Client: The target is the Mth938-like domain-containing protein: MAVPKIDSYHFGMIVIDGRPYLRDVIIYPDRVEGKWWREEGHSVAPADVWEVLQSPPEVLVIGQGSAGRMEVPDETRQRLRQAGIEVIAEPTARACETYHRLCEKRRVVAALHLTC

The starting antibody Fv, numbered sequentially along each chain, is: VH: EVQLVESGGGLVQPGGSLRLSCAASGFTDSKYFMHWVRKAPGKGLEWVARIRSQTLVTRYADSVKGRFTISADTSKNTAYLQMNSLRAEDTAVYYCSRFDLTDDEDNIYWGQGTLVTVSS VL: DIQMTQSPSSLSASVGDRVTITCRASQDIYHDLAWYQEKPGKAPKLLIYSATLLQSGVPSRFSGSRSGTDFTLTISSLQPEDFATYYCQQLRDYPLTFGQGTKVEIK

Backbone model:
Amino acid sequence: MAVPKIDSYHFGMIVIDGRPYLRDVIIYPDRVEGKWWREEGHSVAPADVWEVLQSPPEVLVIGQGSAGRMEVPDETRQRLRQAGIEVIAEPTARACETYHRLCEKRRVVAALHLTC
Amino acid sequence: EVQLVESGGGLVQPGGSLRLSCAASGFTDSKYFMHWVRKAPGKGLEWVARIRSQTLVTRYADSVKGRFTISADTSKNTAYLQMNSLRAEDTAVYYCSRFDLTDDEDNIYWGQGTLVTVSS
Amino acid sequence: DIQMTQSPSSLSASVGDRVTITCRASQDIYHDLAWYQEKPGKAPKLLIYSATLLQSGVPSRFSGSRSGTDFTLTISSLQPEDFATYYCQQLRDYPLTFGQGTKVEIK
Repeated sequence: MAVPKIDSYHFGMIVIDGRPYLRDVIIYPDRVEGKWWREEGHSVAPADVWEVLQSPPEVLVIGQGSAGRMEVPDETRQRLRQAGIEVIAEPTARACETYHRLCEKRRVVAALHLTC
Repeated sequence: EVQLVESGGGLVQPGGSLRLSCAASGFTDSKYFMHWVRKAPGKGLEWVARIRSQTLVTRYADSVKGRFTISADTSKNTAYLQMNSLRAEDTAVYYCSRFDLTDDEDNIYWGQGTLVTVSS
Repeated sequence: DIQMTQSPSSLSASVGDRVTITCRASQDIYHDLAWYQEKPGKAPKLLIYSATLLQSGVPSRFSGSRSGTDFTLTISSLQPEDFATYYCQQLRDYPLTFGQGTKVEIK
């Protein structure tokens, strides 16, 4: 089936395949999970991307929030790169654009923080 | 038809220990939080502890940290709360509450609770 | 810790009345708020998630709204089965704190 399509993103809300999400999301090639709950709200630990590490995509796009304030620590980046994953971390509006550009060409997962 | 059933409550003296169980049935989602929440007599709801199903990472309220331990046996679909060094202020109805993480809705389920009384 | 200030602590109402219950968060929690109904001897029941979204199977007379850090649960026309205690809970940051509760009683 077709990969998920981001219809729109605004602060605190993303519409994917016609459905609104008010919590942080992970977009996999075959599904959307609307409850990406990290251990720390402003940081991505390796445990927060545990399934990504177990089933590596080619690219993980990380939306760092509207102002790009969510950290992706060096430990997490290193674990992802050791798994062969290209990491692109950007403010969430930009991360959505990157997802659109890549999602039909490569195997991409997008993990998106919707607020600050 | 999903269900959460707490058990293991009872009367215990201060300084004593008790182990609560929360048996889950009918759930298909493997990704969830299990929480313990308590309601003391004449008071409101207080969040106590949480465990994440896949990673078993735990969090505790300051009021119970060091005395209570949340754990899970995912093969038995059961979460536990080991309560040590019990105090009178721990007297409450204890609920387990399950937050499913893969559903598009916030699916938050509760058991009916089990009473813990800490009294001399 | 995020404090949730819920008001009123109790209210008396008649069947058919419009009932409004409020929670104020001590800091921004965005839409990370749930409303619950609790009846004696029964498990709490989720009514509203993400501040404004009605849980499946909950009657449409229940609604939630948000203005900044102020959150409101509204029952548009109170029914006999709605006499209960209501709680808000913030789901933004640990500890996941509750409001103090609002007991809705028969006038």

Consultant: Every structure and binding effect discussed here is computed, and nothing is measured.

Client: What does heavy-chain Q54V/V57I/F99H with light-chain L91Q do?

Consultant: The modelled interaction gets weaker. In CDR-H2, Val54 and Ile57 keep their predecessors' contacts with target Trp50 and Glu39. But Phe99 in CDR-H3 and Leu91 in CDR-L3 both lay against target Trp37; His99 loses that contact and Gln91 hydrogen-bonds to target Arg23 instead. Less hydrophobic cover for the tryptophan may be the cost.

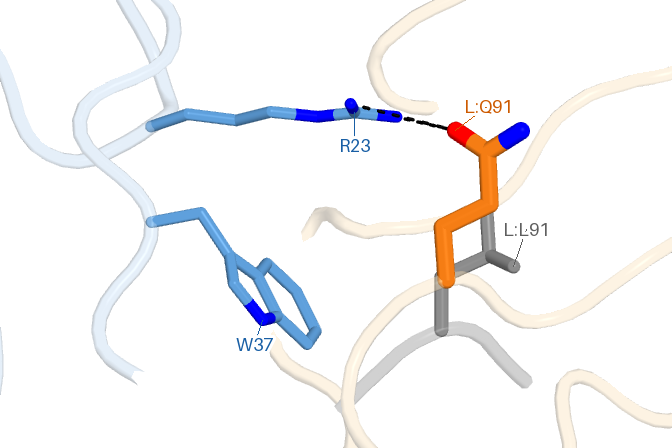
Light-chain L91Q near target Arg23 and Trp37, with the old side chain gray, the new one orange and target residues blue. Each close-up shows one of several predicted models, with close polar atoms joined by dashes; the discussion ignores those that don't recur across predictions.

Client: And heavy-chain F33Y alone?

Consultant: It is predicted to be very harmful. Like Phe33, this CDR-H1 tyrosine rests on target Trp37, and it adds a hydrogen bond to that residue's backbone. However, heavy-chain Arg52 and Arg59 lose their salt bridges to target Glu39, so accommodating the hydroxyl may disturb the neighbouring loop.

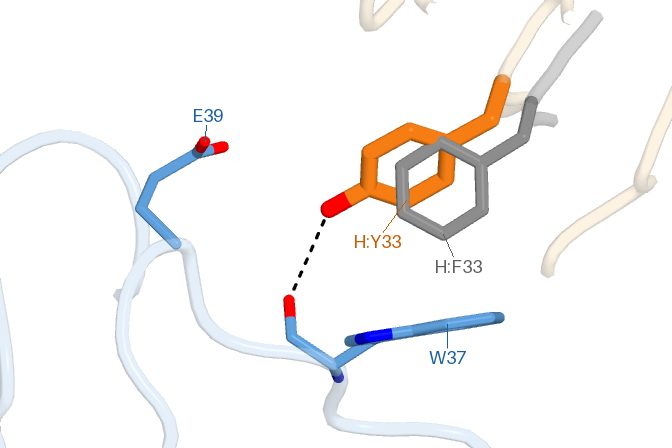
Heavy-chain F33Y with target Trp37 and Glu39.

Client: What about heavy-chain F33Y/L56G with light-chain L53S/L91F?

Consultant: The calculation disfavors it. Light-chain Phe91 lies against target Arg23 and Trp37, but Ser53 in CDR-L2 gives up the leucine's contact with target Leu22. Heavy-chain position 56 makes no lasting contact either way, and Tyr33 again coincides with Arg52 losing its bridge to target Glu39.

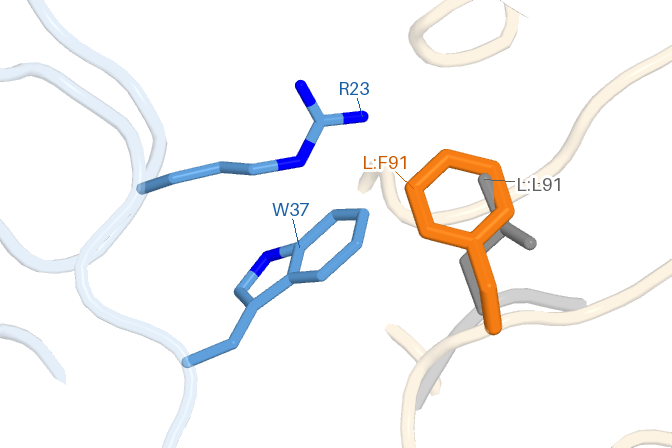
Light-chain L91F with target Arg23 and Trp37.

Client: How does heavy-chain F33Y/V57I with light-chain Y30V/D32G fare?

Consultant: The modelled interaction gets much weaker, and no reliable binding arrangement emerges. In CDR-L1, Tyr30 had rested on target Phe11 and Thr115, while Asp32 paired with target Arg23. Removing that ring and charge could compound the effect of F33Y.

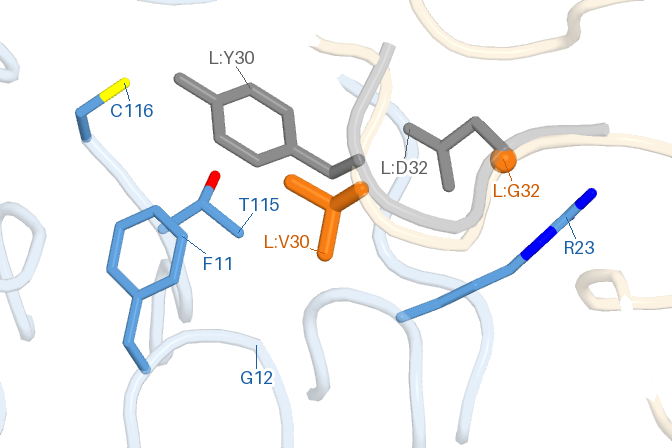
Light-chain Y30V/D32G with target Phe11, Gly12, Arg23, Thr115 and Cys116.

Client: What happens with heavy-chain K31T/D103S/D106G and light-chain Y30L?

Consultant: That set is predicted to be harmful. Heavy-chain Lys31 in CDR-H1 formed salt bridges with target Glu33 and Glu51, and Asp106 in CDR-H3 with target Arg23 and Lys35; neutral replacements cannot do so. Heavy-chain Ser103 loses a backbone hydrogen bond to Lys35, though Gly106 makes one. Light-chain Leu30 reaches target Thr115 but not Phe11. Lost charge pairing is a plausible contributor.

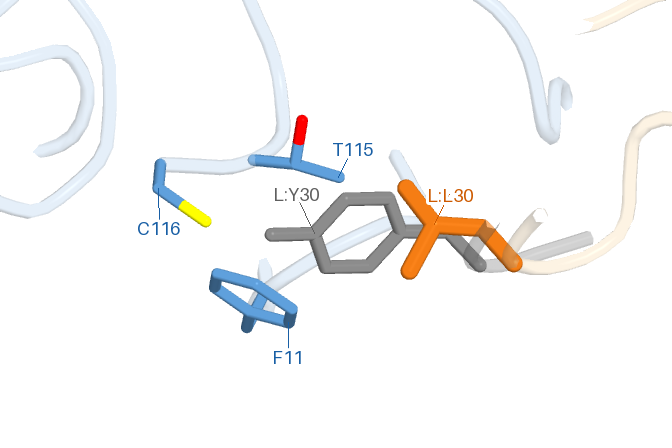
Light-chain Y30L with target Phe11, Thr115 and Cys116.

Client: And heavy-chain D103G/D104H with light-chain D32P/L53G?

Consultant: This round is predicted to be harmless, with no real gain. In CDR-H3, Gly103 keeps the backbone bond to target Lys35. His104 trades a salt bridge with target Arg19 for a hydrogen bond and packing against Arg19 and Tyr21. Light-chain Pro32 touches target Arg23 without pairing charges, and Gly53 leaves target Leu22. Gains and losses may cancel.

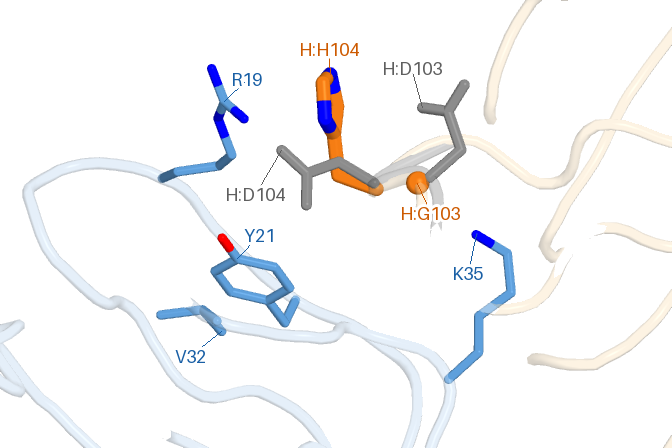
Heavy-chain D103G/D104H with target Arg19, Tyr21, Val32 and Lys35.

Client: What comes of heavy-chain D106L with light-chain Y30D/T52P/L91V?

Consultant: It is strongly disfavored by the calculation, which cannot place the antibody reliably. The mutations remove the heavy-chain acid facing target Arg23 and Lys35 and the light-chain ring on target Phe11. They also shorten the leucine beside target Trp37 and put proline in CDR-L2, where Thr52 only grazed target Leu22. Their effects cannot be separated.

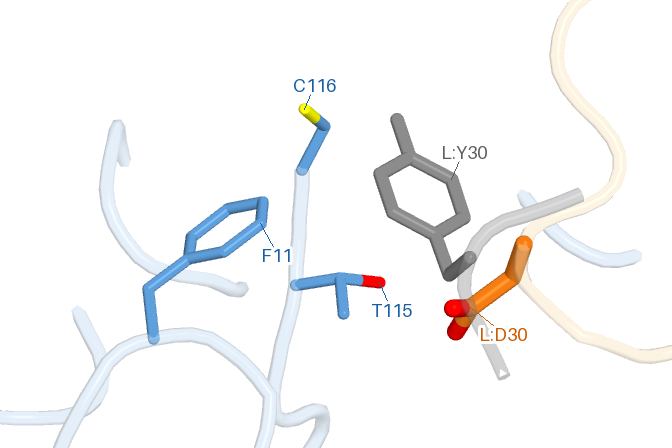
Light-chain Y30D with target Phe11, Thr115 and Cys116.

Client: How about heavy-chain R52I/R59Q/D103N/D104N?

Consultant: The modelled interaction is far weaker, with no dependable pose. In CDR-H2, Arg52 bonded to target Glu39 and the Trp37 backbone, and Arg59 to target Glu39 and Glu40. Asp104's charge pairing with target Arg19 goes too. The previous mutation of Asp103 and Asp104 together came in a tolerated set, so I suspect the arginines, without proof.

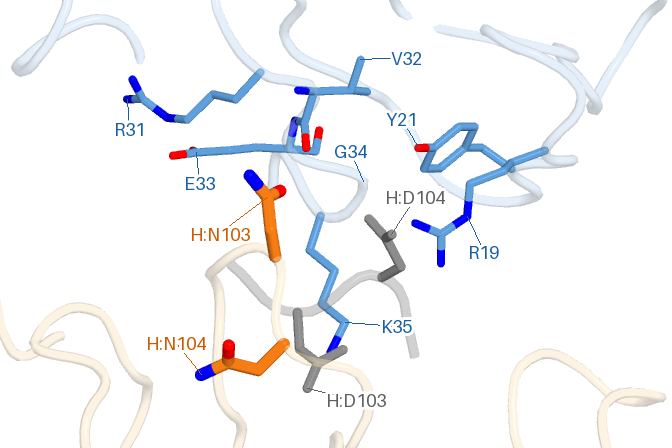
Heavy-chain D103N/D104N laid onto the earlier design's pose, with target Arg19, Tyr21 and Arg31 through Lys35.

Client: What does heavy-chain F33P do by itself?

Consultant: It is predicted to be very harmful, leaving the binding arrangement uncertain. Proline lacks the aromatic face that Phe33 presents to target Trp37, and it may also distort CDR-H1.

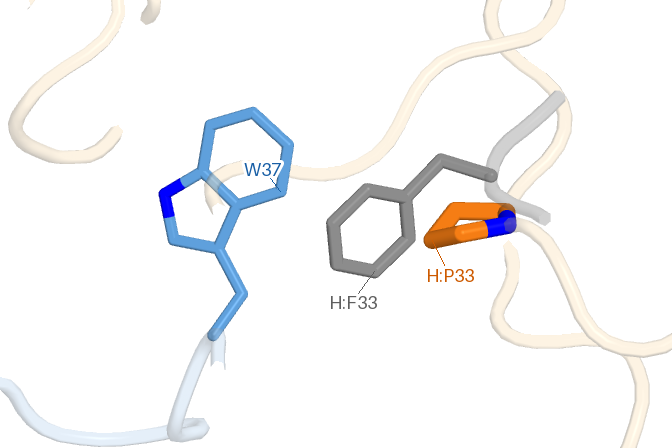
Heavy-chain F33P laid onto the earlier design's pose, with target Trp37.

Client: And light-chain Y30L/R92L?

Consultant: The calculation strongly disfavors the pair. Neither leucine holds a stable contact, so Tyr30's packing on target Phe11 and Thr115 disappears, along with the hydrogen bond from Arg92 in CDR-L3 to Thr115. Light-chain Asp93 also ends up near target Glu40, where like charges may repel. A new bridge from heavy-chain Arg52 to target Asp48 apparently cannot compensate.

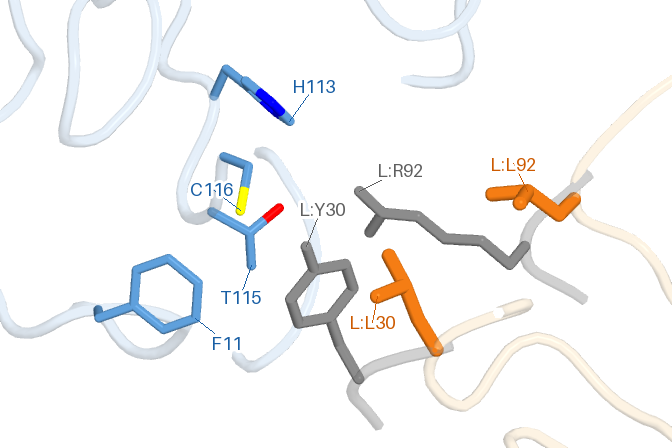
Light-chain Y30L/R92L with target Phe11, His113, Thr115 and Cys116.

Client: What about heavy-chain D104W?

Consultant: It is predicted to be helpful, and this design replaces the start as the current lead. The salt bridge to target Arg19 is gone, but tryptophan lies against both Arg19 and Tyr21 on a target strand. Heavy-chain Phe99 and Leu101 also gain contact with target Lys35. A broad ring seems to suit that arginine and tyrosine surface better than a small acid.

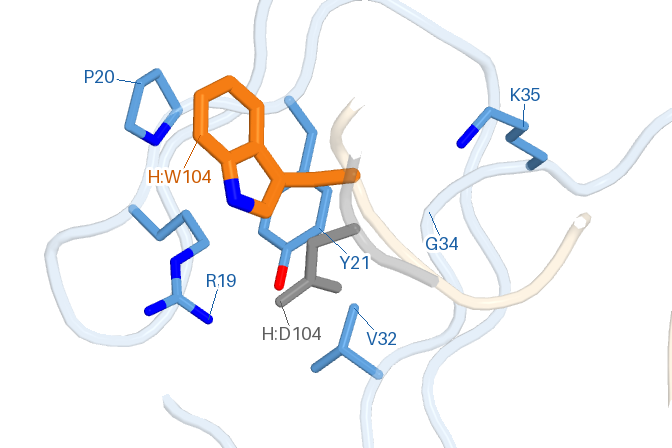
Heavy-chain D104W with target Arg19, Pro20, Tyr21, Val32, Gly34 and Lys35.

Client: On that lead, how does heavy-chain F33M with light-chain L91G fare?

Consultant: The modelled interaction weakens. Heavy-chain Met33 still meets target Trp37, while light-chain position 91 hardly reaches it before or after. Heavy-chain Lys31 loses packing against target Glu33. A flexible methionine may fit the tryptophan less well than a flat ring, though the glycine could also contribute.

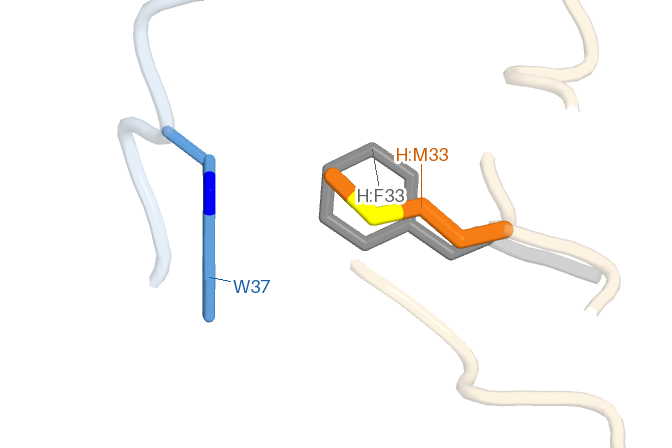
Heavy-chain F33M with target Trp37.

Client: And heavy-chain Q54G?

Consultant: It is heavily disfavored by the calculation, and no trustworthy pose remains. Gln54 lay against Trp50 on a target helix. Glycine removes that side chain and may loosen CDR-H2, which this particular design seems unable to absorb.

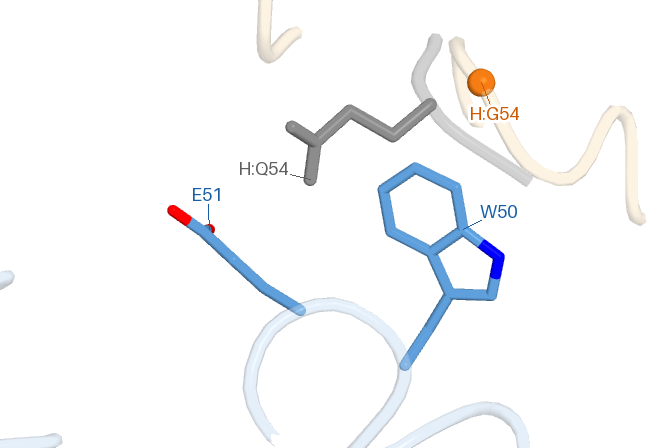
Heavy-chain Q54G laid onto the earlier design's pose, with target Trp50 and Glu51.

Client: What does light-chain Y30S do?

Consultant: The modelled interaction becomes much weaker. Serine loses the tyrosine's contact with target Phe11, and heavy-chain Lys31 and Leu101 lose packing on target Glu33 and Lys35, although light-chain Leu91 gains contact with target Trp37. The aromatic contact may help position the whole antibody.

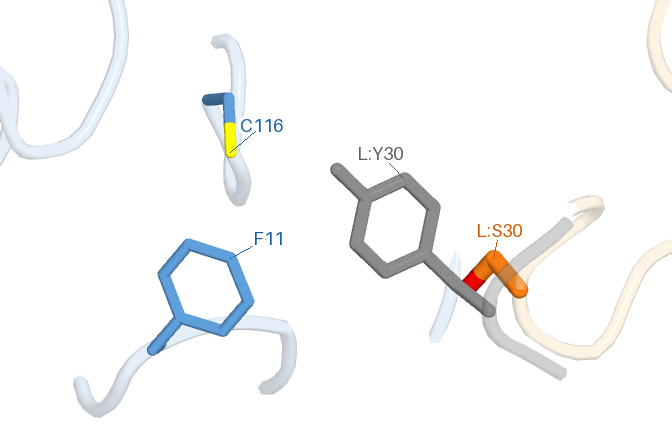
Light-chain Y30S with target Phe11 and Cys116.

Client: What about heavy-chain V57I/D103T?

Consultant: The pair is favored by the calculation and joins D104W in the current lead. Ile57 rests on target Glu39 as valine did, and Thr103 keeps the backbone bond to target Lys35. Heavy-chain Trp104 gains a hydrogen bond to the backbone of target Pro20, suggesting a better-seated CDR-H3. The contacts do not reveal which mutation is responsible.

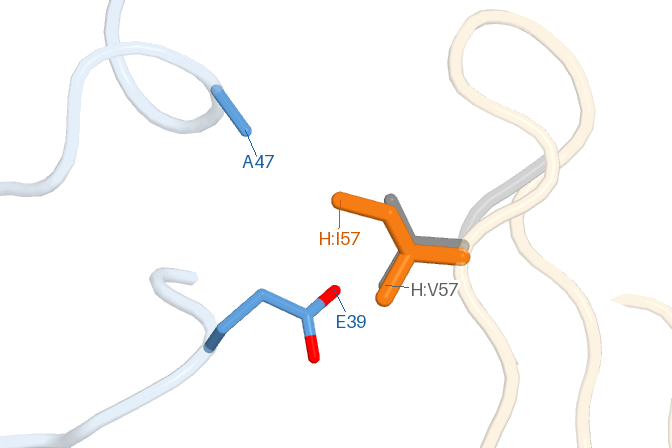
Heavy-chain V57I with target Glu39 and Ala47.

Client: And heavy-chain Q54G/F99E with light-chain H31N/Y94F?

Consultant: The modelled interaction gets stronger, making this the current lead. Heavy-chain Glu99 replaces packing on target Lys35 and Trp37 with a salt bridge to Lys35. Light-chain Asn31 and Phe94 settle against target Leu22 and Trp37, respectively, which their predecessors only brushed.

The pose also shifts: heavy-chain Arg50 and Arg52 leave target Glu39, Arg50 to lie on Trp37 and Arg52 to pair with Glu51. Heavy-chain Gly54 scarcely reaches target Trp50. The new arrangement may explain why Q54G is accommodated here, but no single mutation can take the credit.

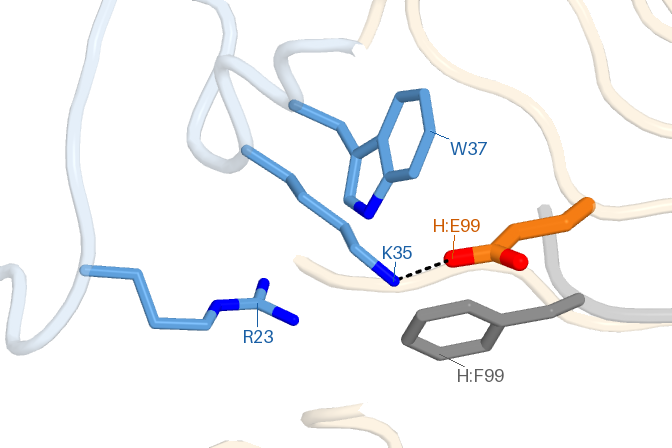
Heavy-chain F99E with target Arg23, Lys35 and Trp37.

Client: Which design is best overall?

Consultant: That one, with heavy-chain Q54G/V57I/F99E/D103T/D104W and light-chain H31N/Y94F. It is predicted to bind far better than the start, through a confidently modelled interface. Its sequence is: VH: EVQLVESGGGLVQPGGSLRLSCAASGFTDSKYFMHWVRKAPGKGLEWVARIRSGTLITRYADSVKGRFTISADTSKNTAYLQMNSLRAEDTAVYYCSREDLTTWEDNIYWGQGTLVTVSS VL: DIQMTQSPSSLSASVGDRVTITCRASQDIYNDLAWYQEKPGKAPKLLIYSATLLQSGVPSRFSGSRSGTDFTLTISSLQPEDFATYYCQQLRDFPLTFGQGTKVEIK

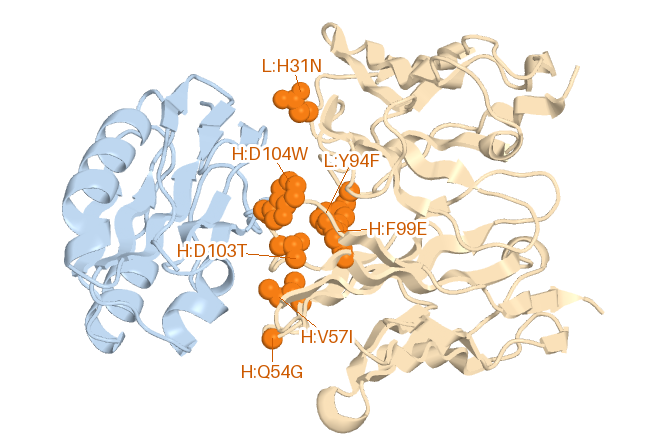
The whole final complex, with the target pale blue, the binder pale orange and side chains that differ from the start as orange spheres.

Client: So what does this target want from a binder?

Consultant: The predictions favor aromatic cover for target Trp37, from heavy-chain Phe33 and light-chain Phe94, and a broad ring at heavy-chain 104 against target Arg19 and Tyr21. Trp104 is the only gain isolated to one mutation.

They also favor matched charges around those rings. Heavy-chain Glu99 and Asp106 face target Lys35 and Arg23, while heavy-chain Lys31, Arg52 and Arg59 serve target Glu33, Glu51 and Glu39. Heavy-chain Thr103 and Trp104 add backbone bonds to target Gly34 and Val32, and light-chain Asn31, Ser50 and Leu53 surround target Leu22.

The predictions argue against replacing heavy-chain Phe33, even with tyrosine, against stripping several salt bridges at once, and against glycine at heavy-chain 54 on its own. They also favor keeping light-chain Tyr30: it is not among the final pose's main contacts, but every design that replaces it is predicted to bind less well.